A proline, its rigid ring lying just where a loop runs into a strand, marks the binding site on this target, a C-type lysozyme inhibitor domain-containing protein from Betaproteobacteria. The binder is a nanobody of 115 residues.

Target sequence: MKKTVLSLLAFALAACASVPEGMQKETPMNRVHYRCASGEQIEVRYFPLQGVAVLVREGRTLELQQQVSASGFWYSNGPTSLRGKGQQLTLEIGRMVPIQCEASDD

Starting nanobody: EVQLVESGGGLVQAGESLRLSCAASGSIASMTLVGWYRQPPGKQREGVAAISSNGIEGYAESVKGRFAISKANAKNTVYLQMNSLRPEDTAVYYCKVWKGSDFYWGQGTQVTVSS

The predicted pose of the binder on its target:
Amino acid sequence: MKKTVLSLLAFALAACASVPEGMQKETPMNRVHYRCASGEQIEVRYFPLQGVAVLVREGRTLELQQQVSASGFWYSNGPTSLRGKGQQLTLEIGRMVPIQCEASDD
Amino acid sequence: EVQLVESGGGLVQAGESLRLSCAASGSIASMTLVGWYRQPPGKQREGVAAISSNGIEGYAESVKGRFAISKANAKNTVYLQMNSLRPEDTAVYYCKVWKGSDFYWGQGTQVTVSS
Repeated sequence: MKKTVLSLLAFALAACASVPEGMQKETPMNRVHYRCASGEQIEVRYFPLQGVAVLVREGRTLELQQQVSASGFWYSNGPTSLRGKGQQLTLEIGRMVPIQCEASDD
Repeated sequence: EVQLVESGGGLVQAGESLRLSCAASGSIASMTLVGWYRQPPGKQREGVAAISSNGIEGYAESVKGRFAISKANAKNTVYLQMNSLRPEDTAVYYCKVWKGSDFYWGQGTQVTVSS
């Protein structure tokens, strides 16, 4: 079943109808910042009720779907994966050497 | 490290209610997100309800209107009120809390709803 991306977008005012659910579409999420071994910093937004993680990297966003994992977490869209446990995150992009990241306090 | 202990599960008939509790060994008020997941027989664990530190609540579509999440910060406890239970609500229910990048799971409590 497709997940509604509208819950991840900025609020938009509908011109034709008074629709109170705009504020009701806010959904719980957890934001984590990571520092990677490459020197790069990234942000991941985890949406537990949608089963989605949004990777924010280099000013761009990428939506990844939750996968079955025996331990920790795994999100992927095929070419891009986030795997992790606790404060550790491995970012995998295509054929690139996996990037190891650690959650930062800020 | 935060330890979580769920309670309140059991066997009930369809249409009945249960209240799950999740007692935390640490401050629930300091968590960025608290919530409940469930794993139905033979299926993946799925999110059921969550509440953020600023009070935003969310529910899976399948439980909206029937389930209510709450927390009592003074008791370091998270609750899930489950009303109008259905056989498809049968699952192991897990409490989960997030503290920044760390997250902690409870051991799970079985809820079985018979027709």

All structures and binding outcomes here come from computation, and none from measurement. Residues are numbered sequentially along each chain, not by an antibody scheme. Every change is made in the nanobody, and each mutant is built on and compared with the running best, initially the starting design.

## Mutant 1: position 98

What does W98->Q do in CDR3, where the tryptophan rests against the target's N30 and Y46?

Prediction: The change is expected to reduce affinity. No reliable bound arrangement emerges, perhaps because a flexible, polar glutamine cannot replace the broad indole surface.

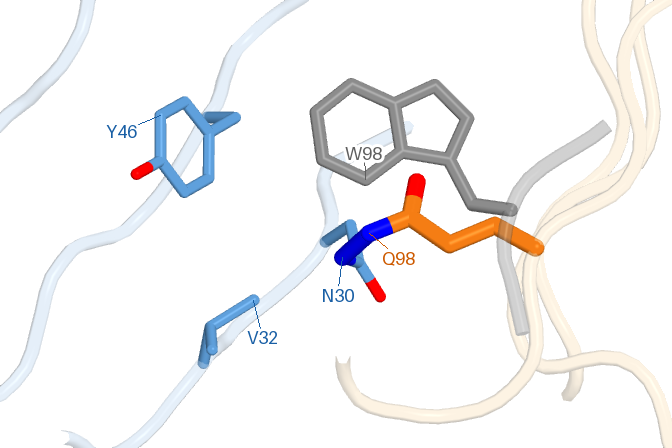
W98->Q near target N30, V32 and Y46, with the old side chain gray, the new one orange and target residues blue. Each close-up shows one of several predicted models, with close polar atoms joined by dashes; the description keeps to bonds found in a majority of the models.

## Mutant 2: position 101

The CDR3 serine touches target A103. How does S101->H fare?

Prediction: It is predicted to be harmless, but no improvement, so serine stays. Histidine hydrogen-bonds to target Q87 and D105 and lies against A103 and S104, while binder L33 loses target M29. The gains and the loss may cancel.

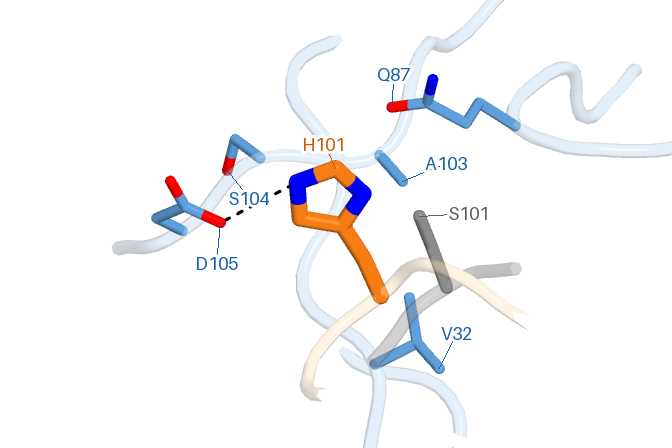
S101->H beside target Q87, A103, S104 and D105.

## Mutant 3: position 56

In CDR2, I56 lies along the target loop of E26, T27 and P28. What follows from I56->V?

Prediction: Affinity is expected to stay about level, and the running best stands. Valine reaches the same residues, though binder L33 slips off target P28. Isoleucine's extra carbon appears dispensable.

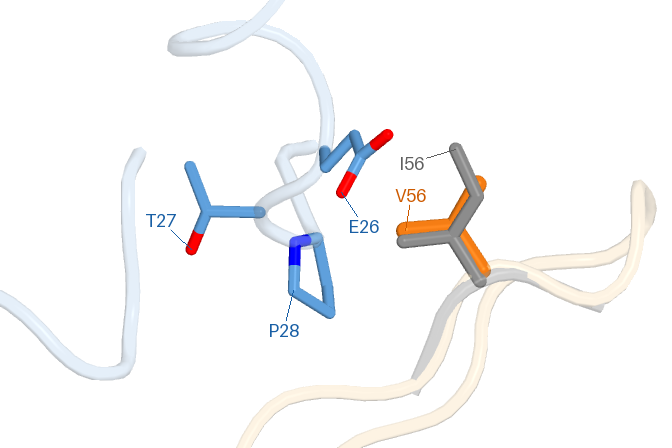
I56->V against target E26, T27 and P28.

## Mutant 4: position 52

S52 in CDR2 has no lasting contact with the target. What happens with S52->D?

Prediction: This mutant is predicted to bind better and becomes the running best. Aspartate meets target P28 and hydrogen-bonds to the backbone of M29. Its carboxylate probably reaches a backbone NH that the shorter serine cannot engage.

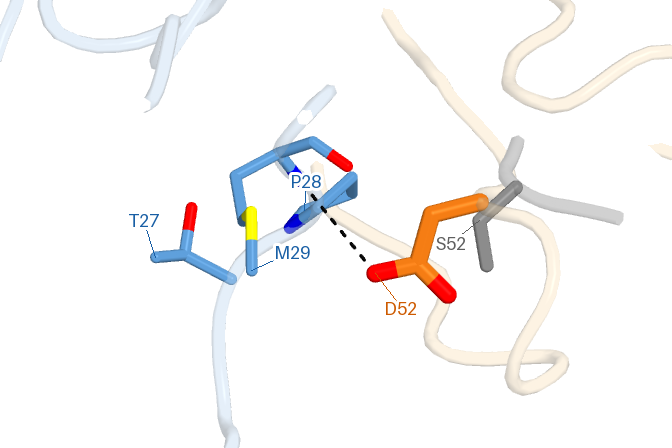
S52->D with target T27, P28 and M29.

## Mutant 5: position 56

How does I56->T affect binding, given that the isoleucine still leans on target E26, T27 and P28?

Prediction: Binding is predicted to be essentially unchanged, so isoleucine remains. Threonine keeps those contacts and adds a hydrogen bond to E26. Isoleucine, valine and threonine all branch at the beta carbon, and that shape may matter more than polarity.

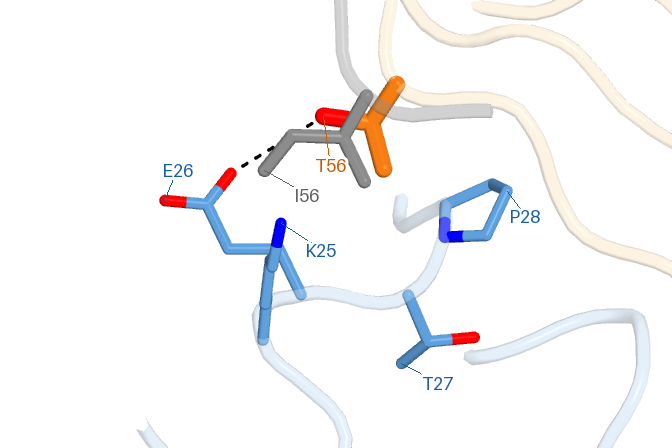
I56->T alongside target K25, E26, T27 and P28.

## Mutant 6: position 102

D102 in CDR3 forms a hydrogen bond with target Q87. What is the effect of D102->I?

Prediction: The change is predicted to improve binding and is carried forward. Isoleucine gives up the bond and settles against target G86 and Q87. An exposed hydrogen bond competes with water, so nonpolar contact may be worth more here.

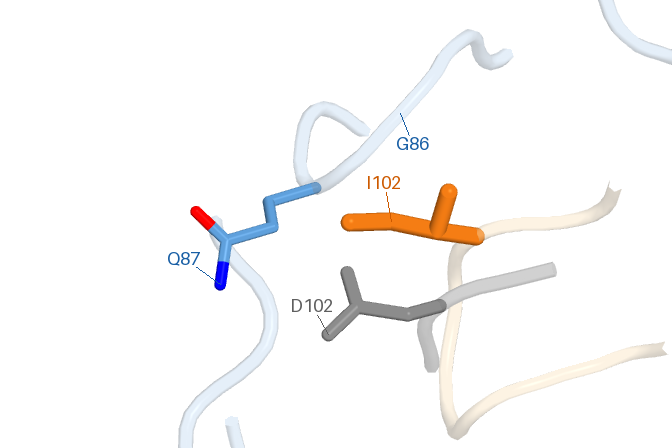
D102->I next to target G86 and Q87.

## Mutant 7: positions 32, 33 and 103

In CDR1, T32 hydrogen-bonds to target N30, and L33 touches target M29, N30 and P48. In CDR3, F103 rests on target G72. What comes of T32->I + L33->I + F103->L?

Prediction: The set is predicted to impair binding severely, and the complex cannot be placed with confidence. Losing the threonine hydroxyl, moving leucine's branch point or removing the aromatic ring could each contribute.

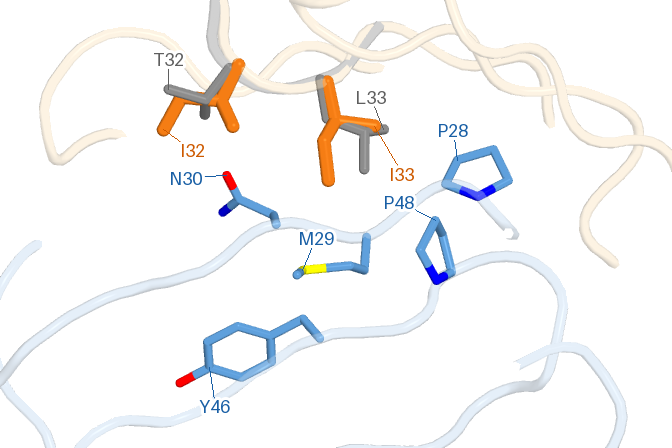
T32->I and L33->I, overlaid on the earlier pose, near target P28, M29, N30, Y46 and P48.

## Mutant 8: position 52

D52 contacts target P28 and bonds to the M29 backbone. What does D52->S do now?

Prediction: Returning to serine is expected to reduce affinity, so aspartate stays. Serine touches P28 but makes no bond to M29, which supports that bond as the source of aspartate's advantage.

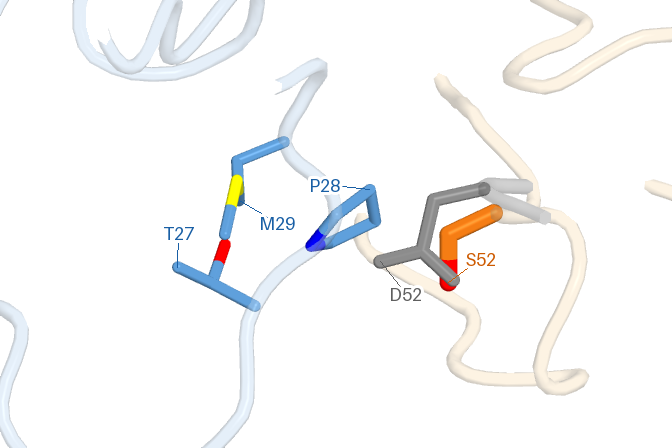
D52->S by target T27, P28 and M29.

## Mutant 9: position 59

Y59 in CDR2 only grazes target L49. How does Y59->W compare?

Prediction: The swap is predicted to be harmless, with no gain to carry forward. Tryptophan brushes L49 just as lightly, suggesting that this position is too peripheral for a larger ring to count.

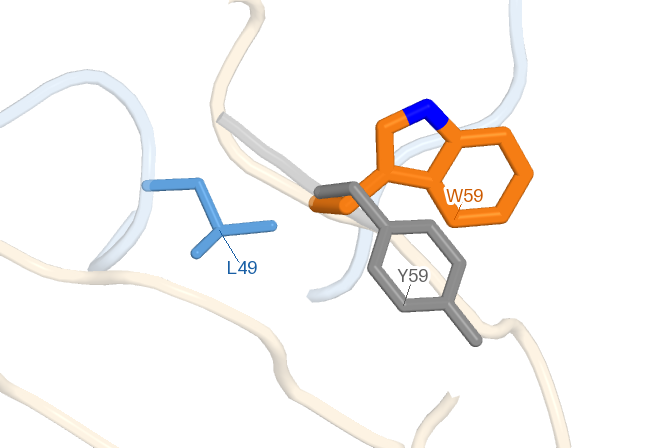
Y59->W near target L49.

## Mutant 10: positions 52, 58 and 103

Binder D52 engages target P28 and the M29 backbone, G58 in CDR2 skims target P28 and L49, and F103 lies on target G72. What results from D52->R + G58->S + F103->R?

Prediction: This mutant is predicted to bind far worse, with no dependable placement on the target. Arginine cannot accept a hydrogen bond as aspartate does, a plausible cause, although the other changes may share the blame.

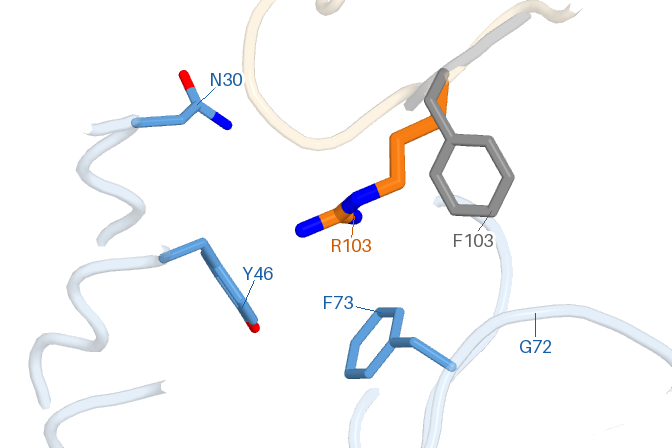
F103->R, overlaid on the earlier pose, near target N30, Y46, G72 and F73.

## Mutant 11: positions 52, 54 and 102

Binder D52 holds target P28 and M29, N54 in CDR2 has no stable partner, and I102 sits against target G86 and Q87. What about D52->S + N54->S + I102->A?

Prediction: Together they are predicted to diminish binding sharply. None of the new residues keeps a steady contact, and binder L33 loses target N30, though binder S101 gains a bond to target Q87. The drop exceeds that of D52->S alone, perhaps because alanine also surrenders isoleucine's packing.

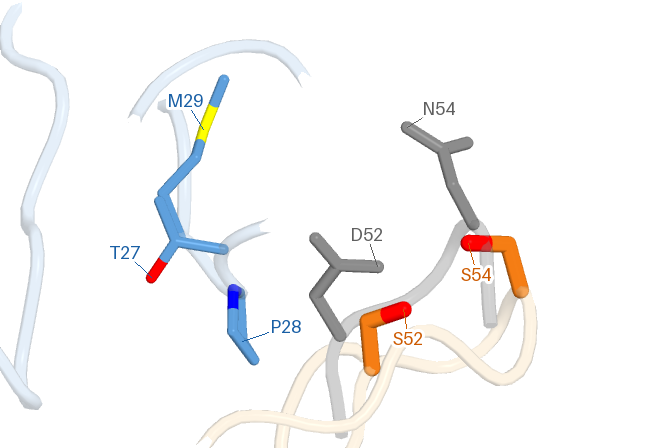
D52->S and N54->S with target T27, P28 and M29.

## Mutant 12: position 32

Binder T32 hydrogen-bonds to target N30. What does T32->V do on its own?

Prediction: It is expected to reduce affinity greatly. Valine hardly reaches N30, and the nanobody shifts on the target. Since valine is nearly threonine's shape, with a methyl in place of the hydroxyl, the hydrogen bond very likely anchors the pose.

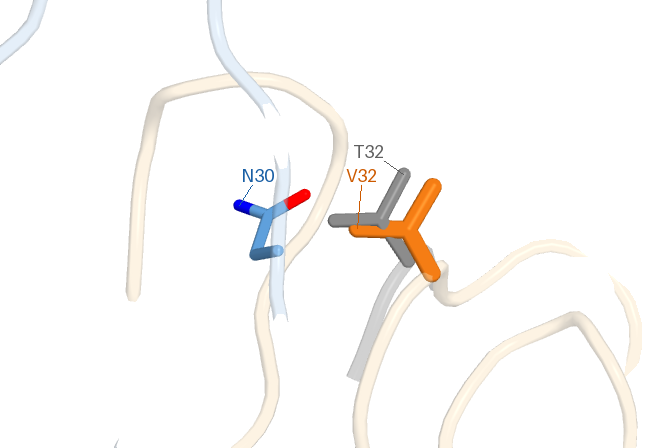
T32->V facing target N30.

## Mutant 13: positions 33, 50 and 98

Binder L33 meets target M29, N30 and P48, A50 in CDR2 meets target P28 and L49, and W98 meets target N30 and Y46. How does L33->K + A50->S + W98->G fare?

Prediction: The combination is predicted to be very harmful, and no trustworthy complex is found. It brings a charge and a hydroxyl to a largely nonpolar patch and deletes the indole, though their separate costs are unknown.

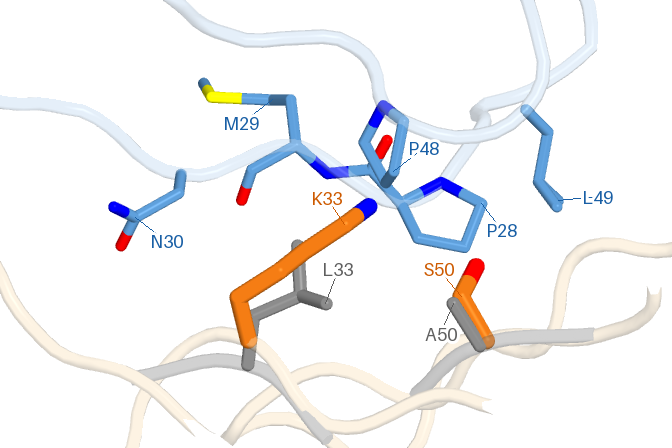
L33->K and A50->S, overlaid on the earlier pose, among target P28, M29, N30, P48 and L49.

## Mutant 14: position 58

Binder G58 makes only slight contact with target P28 and L49. What follows from G58->E?

Prediction: The change is predicted to impair binding and is dropped. Glutamate presses on P28 and L49 and hydrogen-bonds to target Q50. Elsewhere, binder L33 loses target M29, binder A50 loses target P28, and binder W98 trades target Y46 for P48. The new side chain may nudge its neighbours out of place.

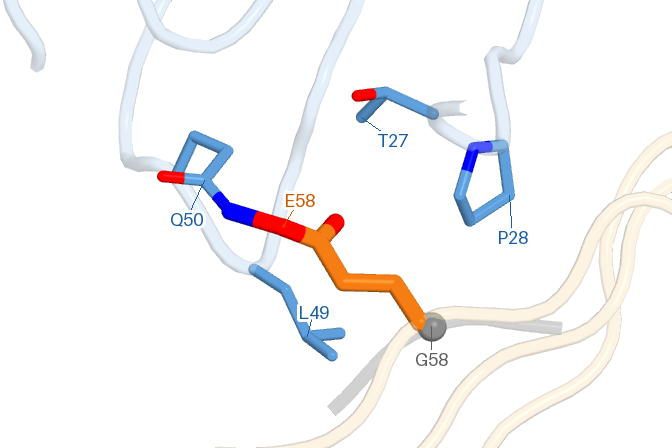
G58->E beside target T27, P28, L49 and Q50.

## Mutant 15: positions 33, 50 and 100

Binder L33 lies on target M29, N30 and P48, and binder A50 on target P28 and L49. In CDR3, G100 bonds through its backbone to target N30. What comes of L33->M + A50->L + G100->Y?

Prediction: The trio is predicted to boost binding and becomes the running best. Methionine adds target P28 to the old contacts, leucine adds P48, and tyrosine keeps the backbone bond while reaching D105. Binder W98 moves from target N30 and Y46 to P48. Fuller packing around the prolines is a likely reason, but no single change can be credited.

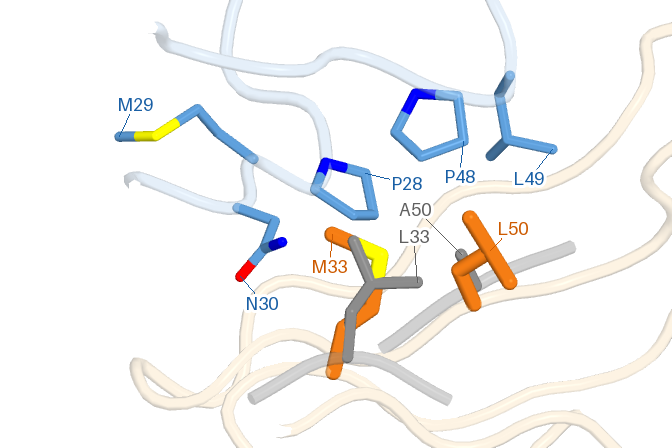
L33->M and A50->L with target P28, M29, N30, P48 and L49.

## Mutant 16: position 33

Binder M33 nestles among target P28, M29, N30 and P48. What is the effect of M33->W?

Prediction: This mutant is predicted to bind much worse and yields no convincing bound pose. A rigid indole is probably too bulky for a space that accepts leucine or methionine.

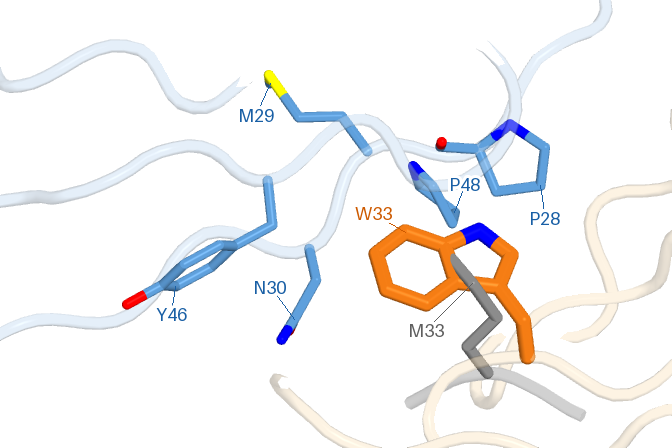
M33->W amid target P28, M29, N30, Y46 and P48.

## Mutant 17: position 101

Binder S101 now hydrogen-bonds to the backbone of target G86. How does S101->N perform?

Prediction: It is expected to reduce affinity, so serine is kept. Asparagine leaves G86, bonds to target N30, Y34 and Y46, and touches F73. These contacts do not readily explain the decline, although giving up the backbone bond may play a part.

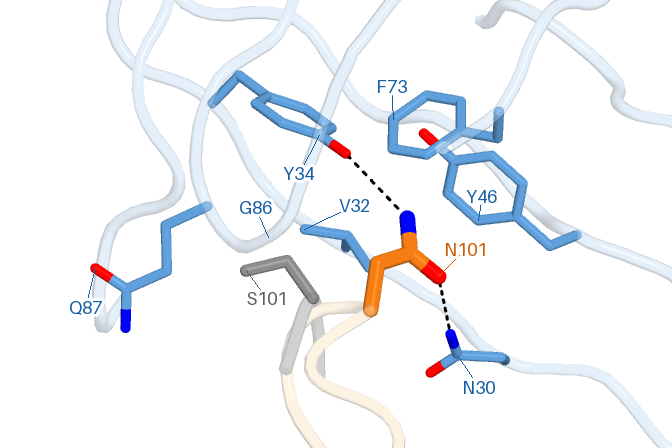
S101->N near target N30, Y34, Y46, F73, G86 and Q87.

## The overall best

Mutant 15 is the overall best, carrying L33->M + A50->L + S52->D + G100->Y + D102->I. It is predicted to bind far better than the starting design, with a confidently modelled interface.

Final nanobody: EVQLVESGGGLVQAGESLRLSCAASGSIASMTMVGWYRQPPGKQREGVALIDSNGIEGYAESVKGRFAISKANAKNTVYLQMNSLRPEDTAVYYCKVWKYSIFYWGQGTQVTVSS

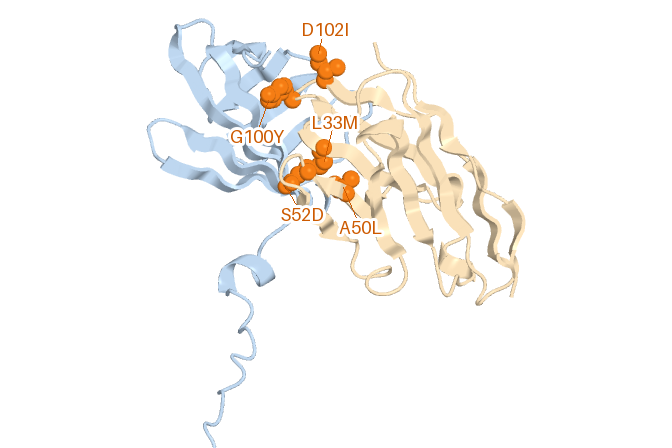
The final complex, with the target pale blue, the nanobody pale orange and the changed side chains as orange spheres.

## What this target wants

The predictions favor a binder that combines precise hydrogen bonds to target M29 and N30 with nonpolar cover over P28, P48 and L49. On the binder, that means threonine at 32 for N30 and aspartate at 52 for the M29 backbone. Methionine at 33 and leucine at 50 supply the cover, favored as a set with tyrosine at 100, whose backbone also bonds to N30.

In CDR3, the predictions also favor tryptophan at 98, serine at 101 and isoleucine at 102, the last two facing target G86 and Q87. Binder position 56 tolerates isoleucine, valine or threonine, and 59 takes tyrosine or tryptophan.

They argue against removing the hydroxyl at binder position 32 or the carboxylate at 52, and against tryptophan at 33, glutamate at 58, glutamine at 98 and asparagine at 101. Added contacts alone are a poor guide, since several mutants gain hydrogen bonds without any rise in predicted affinity.